Redesigning a nanobody against staphylococcal TRAP

The target is the signal transduction protein TRAP from Staphylococcus: MKFYITYGTYGYLNQIQLNNENHDLLIFSGNDQSVMIEETNGETIFQQPKKFRVLTRLGSISSDDFHTLISIPTTEDHKYQLEKKLENYLPHSEEYDGFNTYRLLKPLQSNIYKVLLGFSSRKAYEDYKKSSAFREHFSKEAVRPLAGSSSAHASYLEQFFYPISKED

The starting binder is a nanobody, numbered sequentially along its chain: QVQLVESGGGLVRPGGSLRLSCAASGSGIIVLSMGWYRQAPGKQRELVARITKEGSTKYADSVKGRFTISRDNAKNAVYLQMNSLKPEDTAVYYCNAIIRYEIIDQYWGQGTQVTVSS

Computed backbone of the complex, before any changes:
């Protein structure tokens, strides 16, 4: 199972989606650009995607949900340790209202792991972010020992994926 | 390929008992967690009970003291003993498993109907 991410204008991504209805393509609104994702065992139709191997898959990804994509940087020396730390934790999503989606994504092209979390609302995400589970497993501080240099650790970030507005 | 097979549903009078069973099958699988969810008409699917490979359990408040989940790791099977059944327990019950095969993924059974009525 592979996971692909590409960015662009909504109009560009929407044309790709409409022309490839046999692919499971989801579009979201990001900070500066729209984002499209594809999760597949087959070949991607994206030209120059960000490429990942799915290590853990819980729940379905819905275009109606709020998502956060957490970038967790590491080094070649710490890559295995980080991967095992993340892989050994299974989120208990049923304990958190509106926590619907979890993906652990191994990079194929870099040393930046991704965690995708999906929620029914931004509020549900904010409530989860306050939990000890988030702090212990996904926070910047929790992963700091495996980031390597201070400059690599500064590459930790969260990107927000919002549902596309239906009024447009 | 991974399959979940559920059994044990049916019709029962209030105060009665049922036992649900679910077994996971597939070559080279490791079953990390198994549980039961239920969905009544017009309601969202909800957790009933879950048990980990290590034996830790979690129950919905509405079933505590009446339902017991247990696991047979050698058979990759989970069981739900449902006692003191109430009309409010009427739902389709779904087996769910978190399984490492090639990746860690979630699998659902087809569902079994439990009906509690006089």
């Amino acid at each position: 199972m592979k996971f692909y991410i590409t960015y662009g204008t909504y109009g560009y991504l929407n044309q790709i989606q409409l022309n490839n209805e046999n692919h499971d393509l989801l579009i979201f609104s990001g900070n500066d650009q729209s984002v499209m994702i594809e999760e597949t065992n087959g070949e991607t139709i994206f030209q120059q995607p960000k490429k990942f191997r799915v290590l853990t898959r819980l729940g379905s990804i819905s275009s109606d949900d709020f998502h956060t994509l957490i970038s967790i940087p590491t080094t070649e020396d710490h890559k295995y340790q980080l991967e095992k730390k993340l892989e050994n934790y299974l989120p208990h999503s049923e304990e958190y209202d509106g926590f619907n989606t979890y993906r652990l994504l191994k990079p194929l092209q870099s040393n930046i792991y991704k965690v995708l979390l999906g929620f029914s609302s931004r509020k549900a995400y904010e409530d989860y972010k306050k939990s000890s589970a988030f702090r212990e497993h996904f926070s910047k501080e929790a992963v700091r020992p495996l980031a390597g240099s201070s400059s690599a650790h500064a590459s930790y970030l969260e990107q927000f994926f919002y549902p596309i507005s239906k009024e447009d | 390929q991974v399959q979940l097979v559920e059994s044990g549903g049916g019709l029962v009078r209030p105060g009665g008992s049922l036992r649900l069973s679910c077994a996971a099958s597939g070559s080279g699988i490791i079953v990390l967690s198994m549980g039961w969810y239920r969905q009544a008409p017009g309601k969202q699917r909800e957790l009933v009970a879950r048990i980990t490979k290590e034996g830790s359990t979690k129950y919905a408040d509405s079933v505590k003291g009446r339902f017991t989940i247990s696991r047979d790791n050698a058979k990759n099977a989970v069981y739900l003993q449902m006692n003191s059944l109430k009309p409010e327990d009427t739902a389709v019950y779904y087996c769910n498993a978190i399984i490492r095969y090639e990746i860690i993924d979630q699998y659902w059974g087809q569902g079994t109907q439990v009906t509690v009525s006089s």

All structures and binding changes described here come from computational predictions, not measurements.

The first round makes the change R50N in the binder's CDR2, where the arginine only grazes target E94. Predicted target engagement is reduced relative to the starting design, which remains the running best. The asparagine grazes E94 too, and binder K58 now rests against that glutamate, so the contacts do not explain the drop. One possibility is that a short, neutral side chain has less to offer this acidic part of the target than a long, positive one.

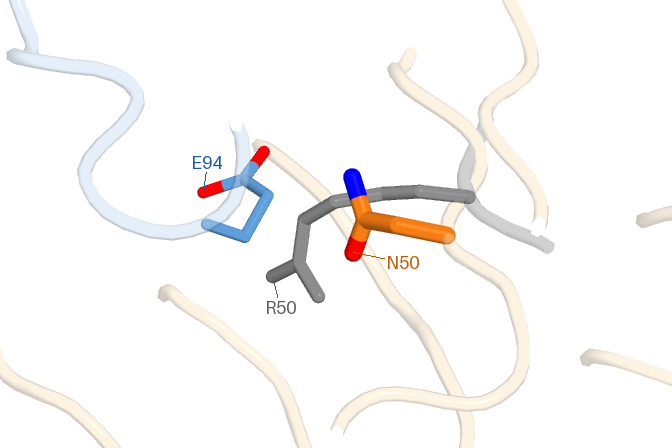
R50N near target E94, with the old side chain in gray, the new one in orange and the target in blue. Here and below, any dashes link polar atoms that lie close in one sampled model; some don't hold up in repeat predictions, and the text doesn't count them.

Round two tries D105R in CDR3. The aspartate lies against target R57 and forms a salt bridge with it. Set against the running best, the variant is predicted to be a far weaker binder, and it is dropped. It cannot be placed on the target with confidence, so there are no new contacts to read. The likely trouble is that it puts a bulky positive side chain beside another arginine, turning attraction into repulsion.

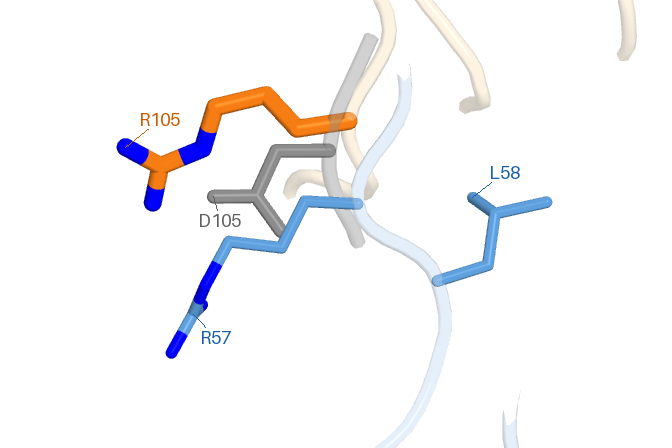
D105R, with target R57 and L58.

Round three changes the same aspartate, still paired with target R57, through D105Q. This strengthens predicted binding, and the variant becomes the running best. The glutamine gives up the salt bridge but still lies against R57, while binder I98 picks up a contact with target L90. Charge pairing is apparently dispensable here. A neutral amide may cost less to pull out of water than a carboxylate, and it can sit along R57 without repelling it.

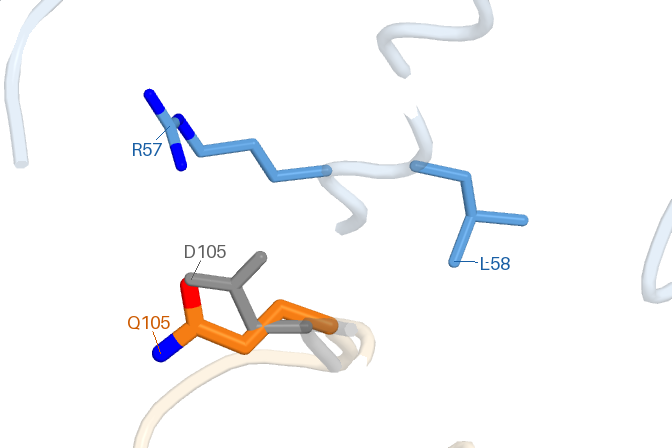
D105Q, with target R57 and L58.

Round four brings I103M, also in CDR3, where the isoleucine rests on target strand residues V54 and L55. Modelled binding improves over the running best, and the change is carried forward alongside D105Q. The methionine keeps those contacts and also reaches target M1 and R57, although binder Q106 loses its hydrogen bond to the backbone of target G59. A longer, unbranched side chain can probably spread over more of this surface, enough to outweigh the lost bond.

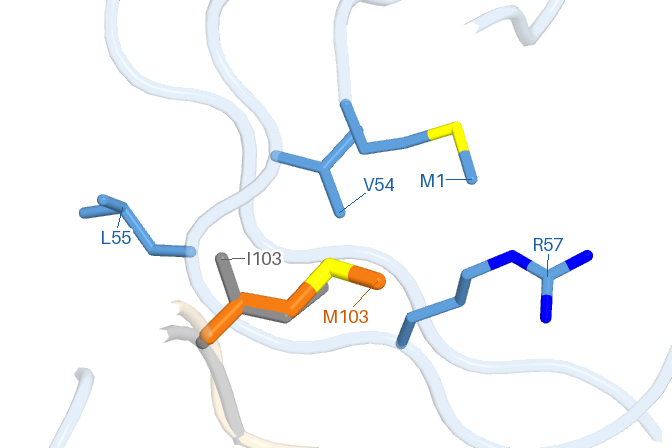
I103M among target M1, V54, L55 and R57.

In round five, K58W replaces a CDR2 lysine that leans on target E95. Predicted engagement is comparable to the running best, so the lysine stays. Tryptophan leans on E95 as well and finds no additional partner. Since such different side chains fare alike, this position seems tolerant, with little to gain from a large ring.

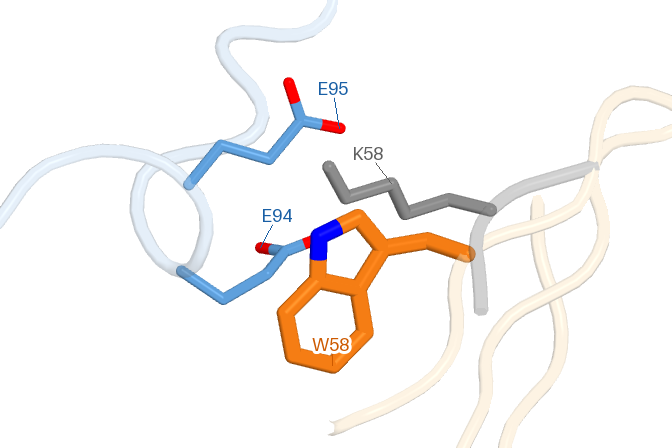
K58W beside target E94 and E95.

Round six tests R100Y in CDR3. This arginine forms a salt bridge with target E87 in the starting design, but only brushes it in the running best. The variant is predicted to be a roughly equivalent binder and is not kept. The tyrosine makes no lasting contact with the target, while binder I104 gains one with target L90. The arginine's loose link to E87 is probably worth little by this stage.

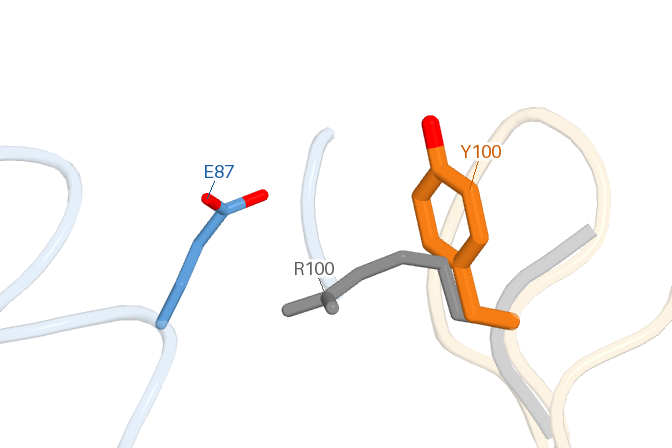
R100Y near target E87.

Round seven returns to binder position 50 with R50Y. In the running best, the arginine is much more involved than at the start: it lies against target H92, hydrogen bonds to it, and forms salt bridges with target E94 and E95. R50Y leaves computed binding about unchanged, and the arginine is retained. The tyrosine rests on H92 and hydrogen bonds to E95. Its ring and hydroxyl seem to cover the same jobs as arginine, supplying a surface for the histidine and a polar tip that reaches the acidic patch.

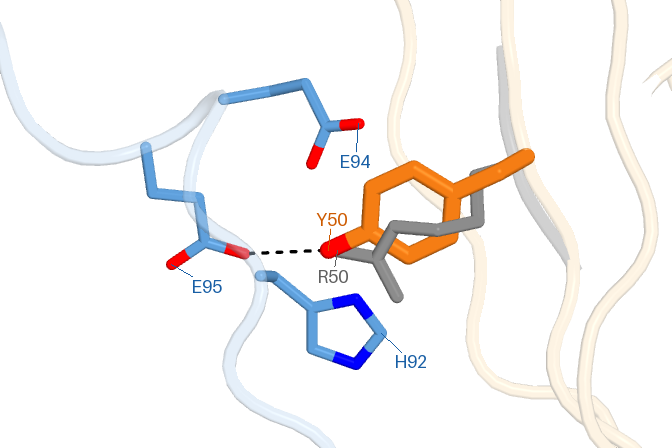
R50Y, with target H92, E94 and E95.

Round eight moves to CDR1 with L32P, at a leucine that sits against target L90. Predicted binding deteriorates sharply versus the running best, and the change is discarded. No reliable bound arrangement emerges. Proline is shorter than leucine, restricts the backbone and has no amide hydrogen, so it may both remove the hydrophobic contact and reshape the loop.

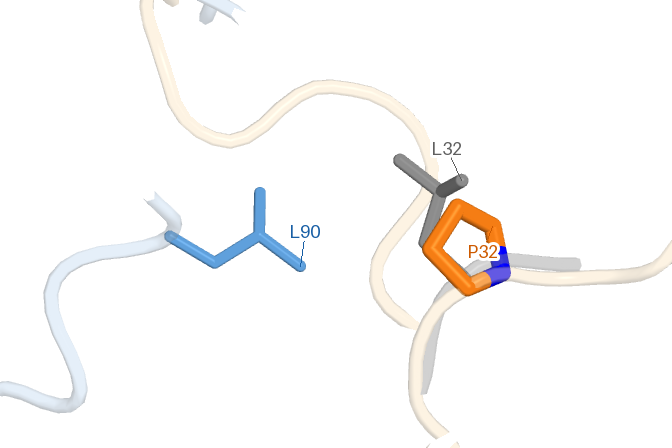
L32P laid onto the earlier design's pose, beside target L90.

Round nine combines R50E+I104P. Binder R50 engages target H92, E94 and E95. Binder I104, in CDR3, makes backbone-to-backbone hydrogen bonds with target L55 and R57 and presses against target T56 and E87. Predicted engagement is greatly reduced relative to the running best, and neither change is kept. The variant's position on the target is uncertain, and the blame cannot be divided from this round alone. Glutamate would face like charges, while proline would disturb the backbone pairing with the target strand.

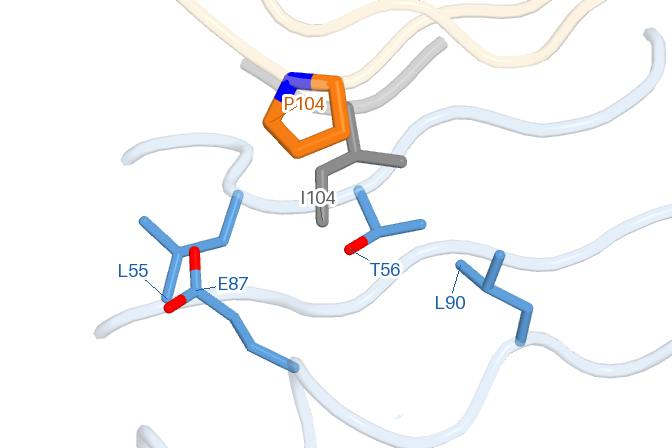
I104P laid onto the earlier design's pose, with target L55, T56, E87 and L90.

Round ten tries R50N again, now in a design where the arginine holds target H92, E94 and E95. Set against the running best, the variant is a weaker binder in the prediction and is set aside. All that remains of those interactions is a faint touch on E94. Asparagine can donate hydrogen bonds, but it is probably too short to span the gap that arginine and tyrosine both cross.

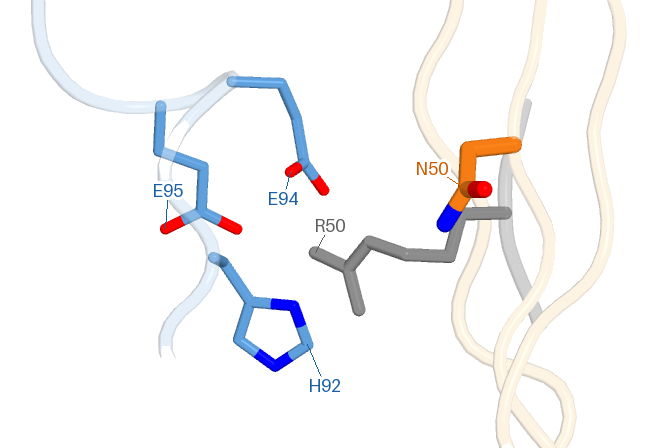
R50N, with target H92, E94 and E95.

Round eleven makes I98T+R100S in CDR3. The isoleucine nestles against target L58 and L90, and the arginine skims target E87. The pair weakens predicted binding, so the running best stands. Threonine hardly reaches either leucine and serine has no stable target partner, though binder I104 gains contact with L90. Lost hydrophobic packing at position 98 is a plausible cause, given that R100Y is tolerated, but neither of these changes is tested alone.

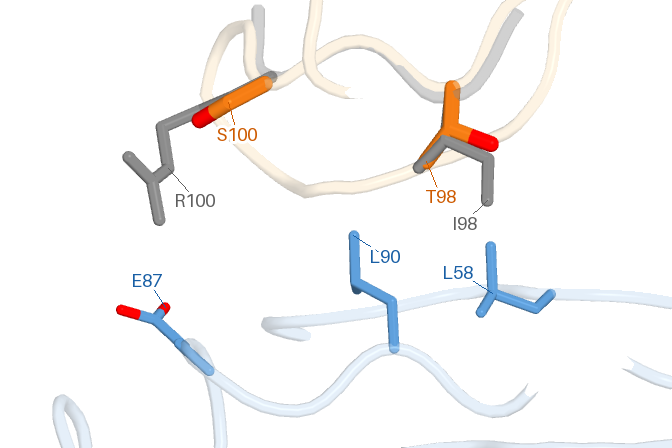
I98T+R100S, with target L58, E87 and L90.

Round twelve takes I104P by itself. The isoleucine pairs its backbone with target L55 and R57 and touches target T56 and E87. Computed binding falls far below the running best, and the change is rejected. The complex cannot be modelled with confidence. Proline lacks the backbone NH that strand pairing uses, which probably breaks the way CDR3 lines up along the target. This change alone is enough for a large loss, so round nine says little about R50E.

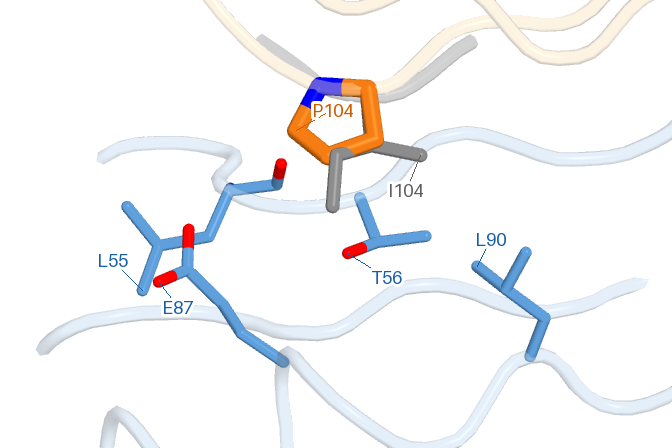
I104P overlaid on the earlier design's pose, near target L55, T56, E87 and L90.

Round thirteen introduces S33E+Y101G. The CDR1 serine only just reaches target L90 and H92, and the CDR3 tyrosine has no consistent contact with the target. Predicted engagement is improved, and both changes join the running best. The glutamate lies against L90 and hydrogen bonds to H92, and binder I104 also gains contact with L90. The glycine, like the tyrosine, has no steady partner. Glutamate's extra reach is the visible explanation, but glycine could help by letting CDR3 bend differently, so the credit belongs to the pair.

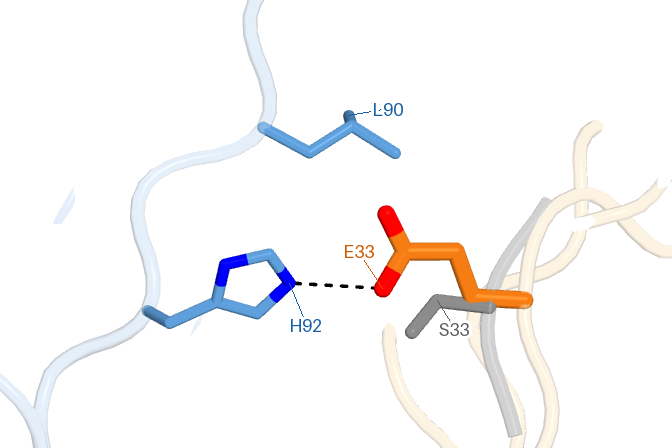
S33E beside target L90 and H92.

Round fourteen tests R50W, with the arginine still bonded to target H92, E94 and E95. The variant is expected to bind more weakly than the running best and is not adopted. Tryptophan rests on H92 but makes none of the polar links. Comparison with the earlier tyrosine suggests that an aromatic ring is not sufficient here, and that the side chain also needs to bond with the acidic patch.

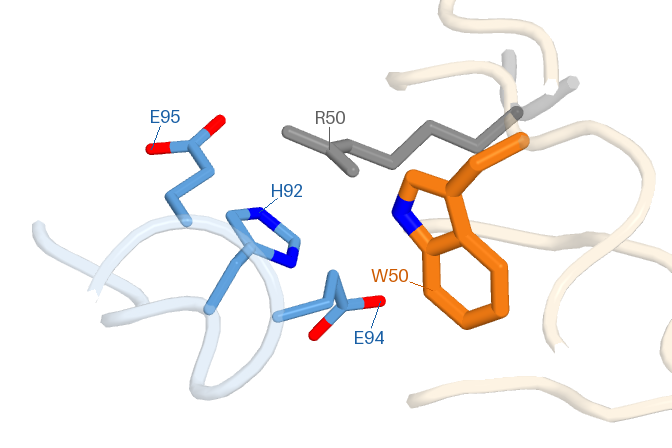
R50W, with target H92, E94 and E95.

Round fifteen pairs R50Q+I104V. Binder R50 has the same partners as before, while binder I104 bonds to the backbone of target L55 and R57 and fits against target T56, E87 and L90. Together the changes greatly weaken predicted binding, and both are dropped. Glutamine only brushes target H92 and E94. Valine preserves the backbone bonds and the T56 contact but, being a carbon smaller, no longer meets E87 or L90. Thinning both parts of the interface at once probably accounts for the size of the loss, though the share of each is unknown.

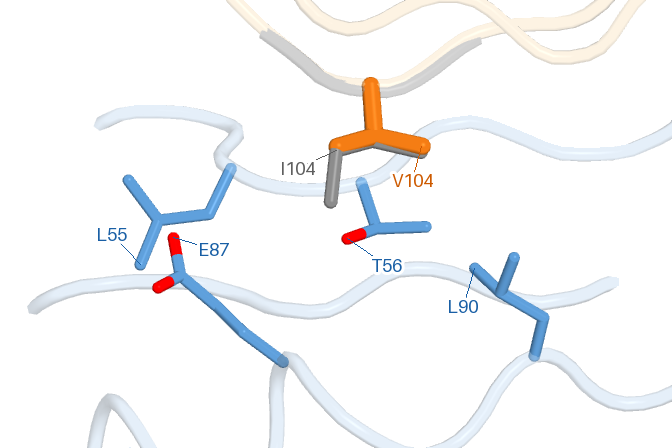
I104V among target L55, T56, E87 and L90.

Round sixteen makes R50M+R100Y, replacing the arginine that holds target H92, E94 and E95 and the one that grazes target E87. Modelled binding deteriorates steeply, leaving the running best in place. There is no trustworthy placement from which to read contacts. R100Y makes little difference in an earlier design, so suspicion falls on methionine, which has length but no charged or hydrogen-donating tip. An effect of the combination cannot be excluded.

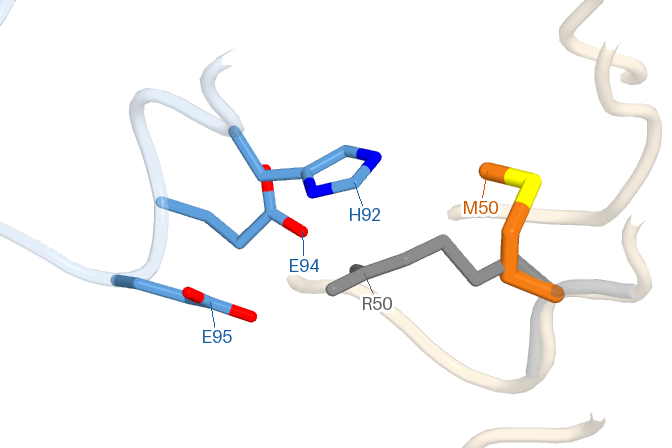
R50M laid onto the earlier design's pose, with target H92, E94 and E95.

The best design overall is the one from round thirteen, carrying S33E+Y101G+I103M+D105Q. It is predicted to bind far better than the starting design, and its interface is modelled with confidence.

Its sequence is: QVQLVESGGGLVRPGGSLRLSCAASGSGIIVLEMGWYRQAPGKQRELVARITKEGSTKYADSVKGRFTISRDNAKNAVYLQMNSLKPEDTAVYYCNAIIRGEMIQQYWGQGTQVTVSS

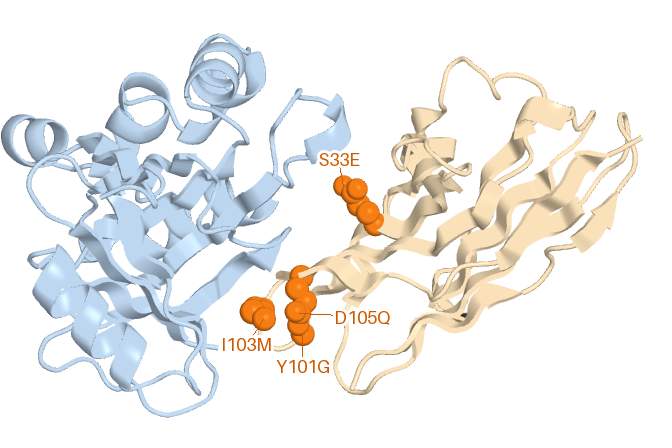
The whole final complex, with the target in pale blue, the binder in pale orange and the side chains that differ from the start as orange spheres.

Taken together, the predictions favor a binder whose CDR3 runs along the TRAP strand from V54 to L58. Binder I104 is central, pairing its backbone with target L55 and R57 while making contact with T56, E87 and L90. Beside it, the flexible hydrophobic chain of methionine does better than isoleucine at position 103, and neutral glutamine does better than either aspartate or arginine at 105. Around target L90, the favored design keeps hydrophobic residues at binder positions 32 and 98. It adds a glutamate at 33 that also bonds to target H92, a gain seen only in company with glycine at 101.

At target H92, E94 and E95, the predictions favor a long side chain with a hydrogen-donating tip at binder position 50: arginine, or tyrosine about equally in the design where it is tried. Binder framework residues Y37 and L47 also meet E94, though neither is varied, and binder K58 forms a salt bridge with E95. Positions 58 and 100 each accept an aromatic replacement without benefit. The things to avoid in the binder are proline at 32 or 104, arginine at 105 facing target R57, and side chains at 50 that cannot bond to the acidic patch. Shrinking I98 or I104 also looks unfavorable, although that evidence comes only from paired changes.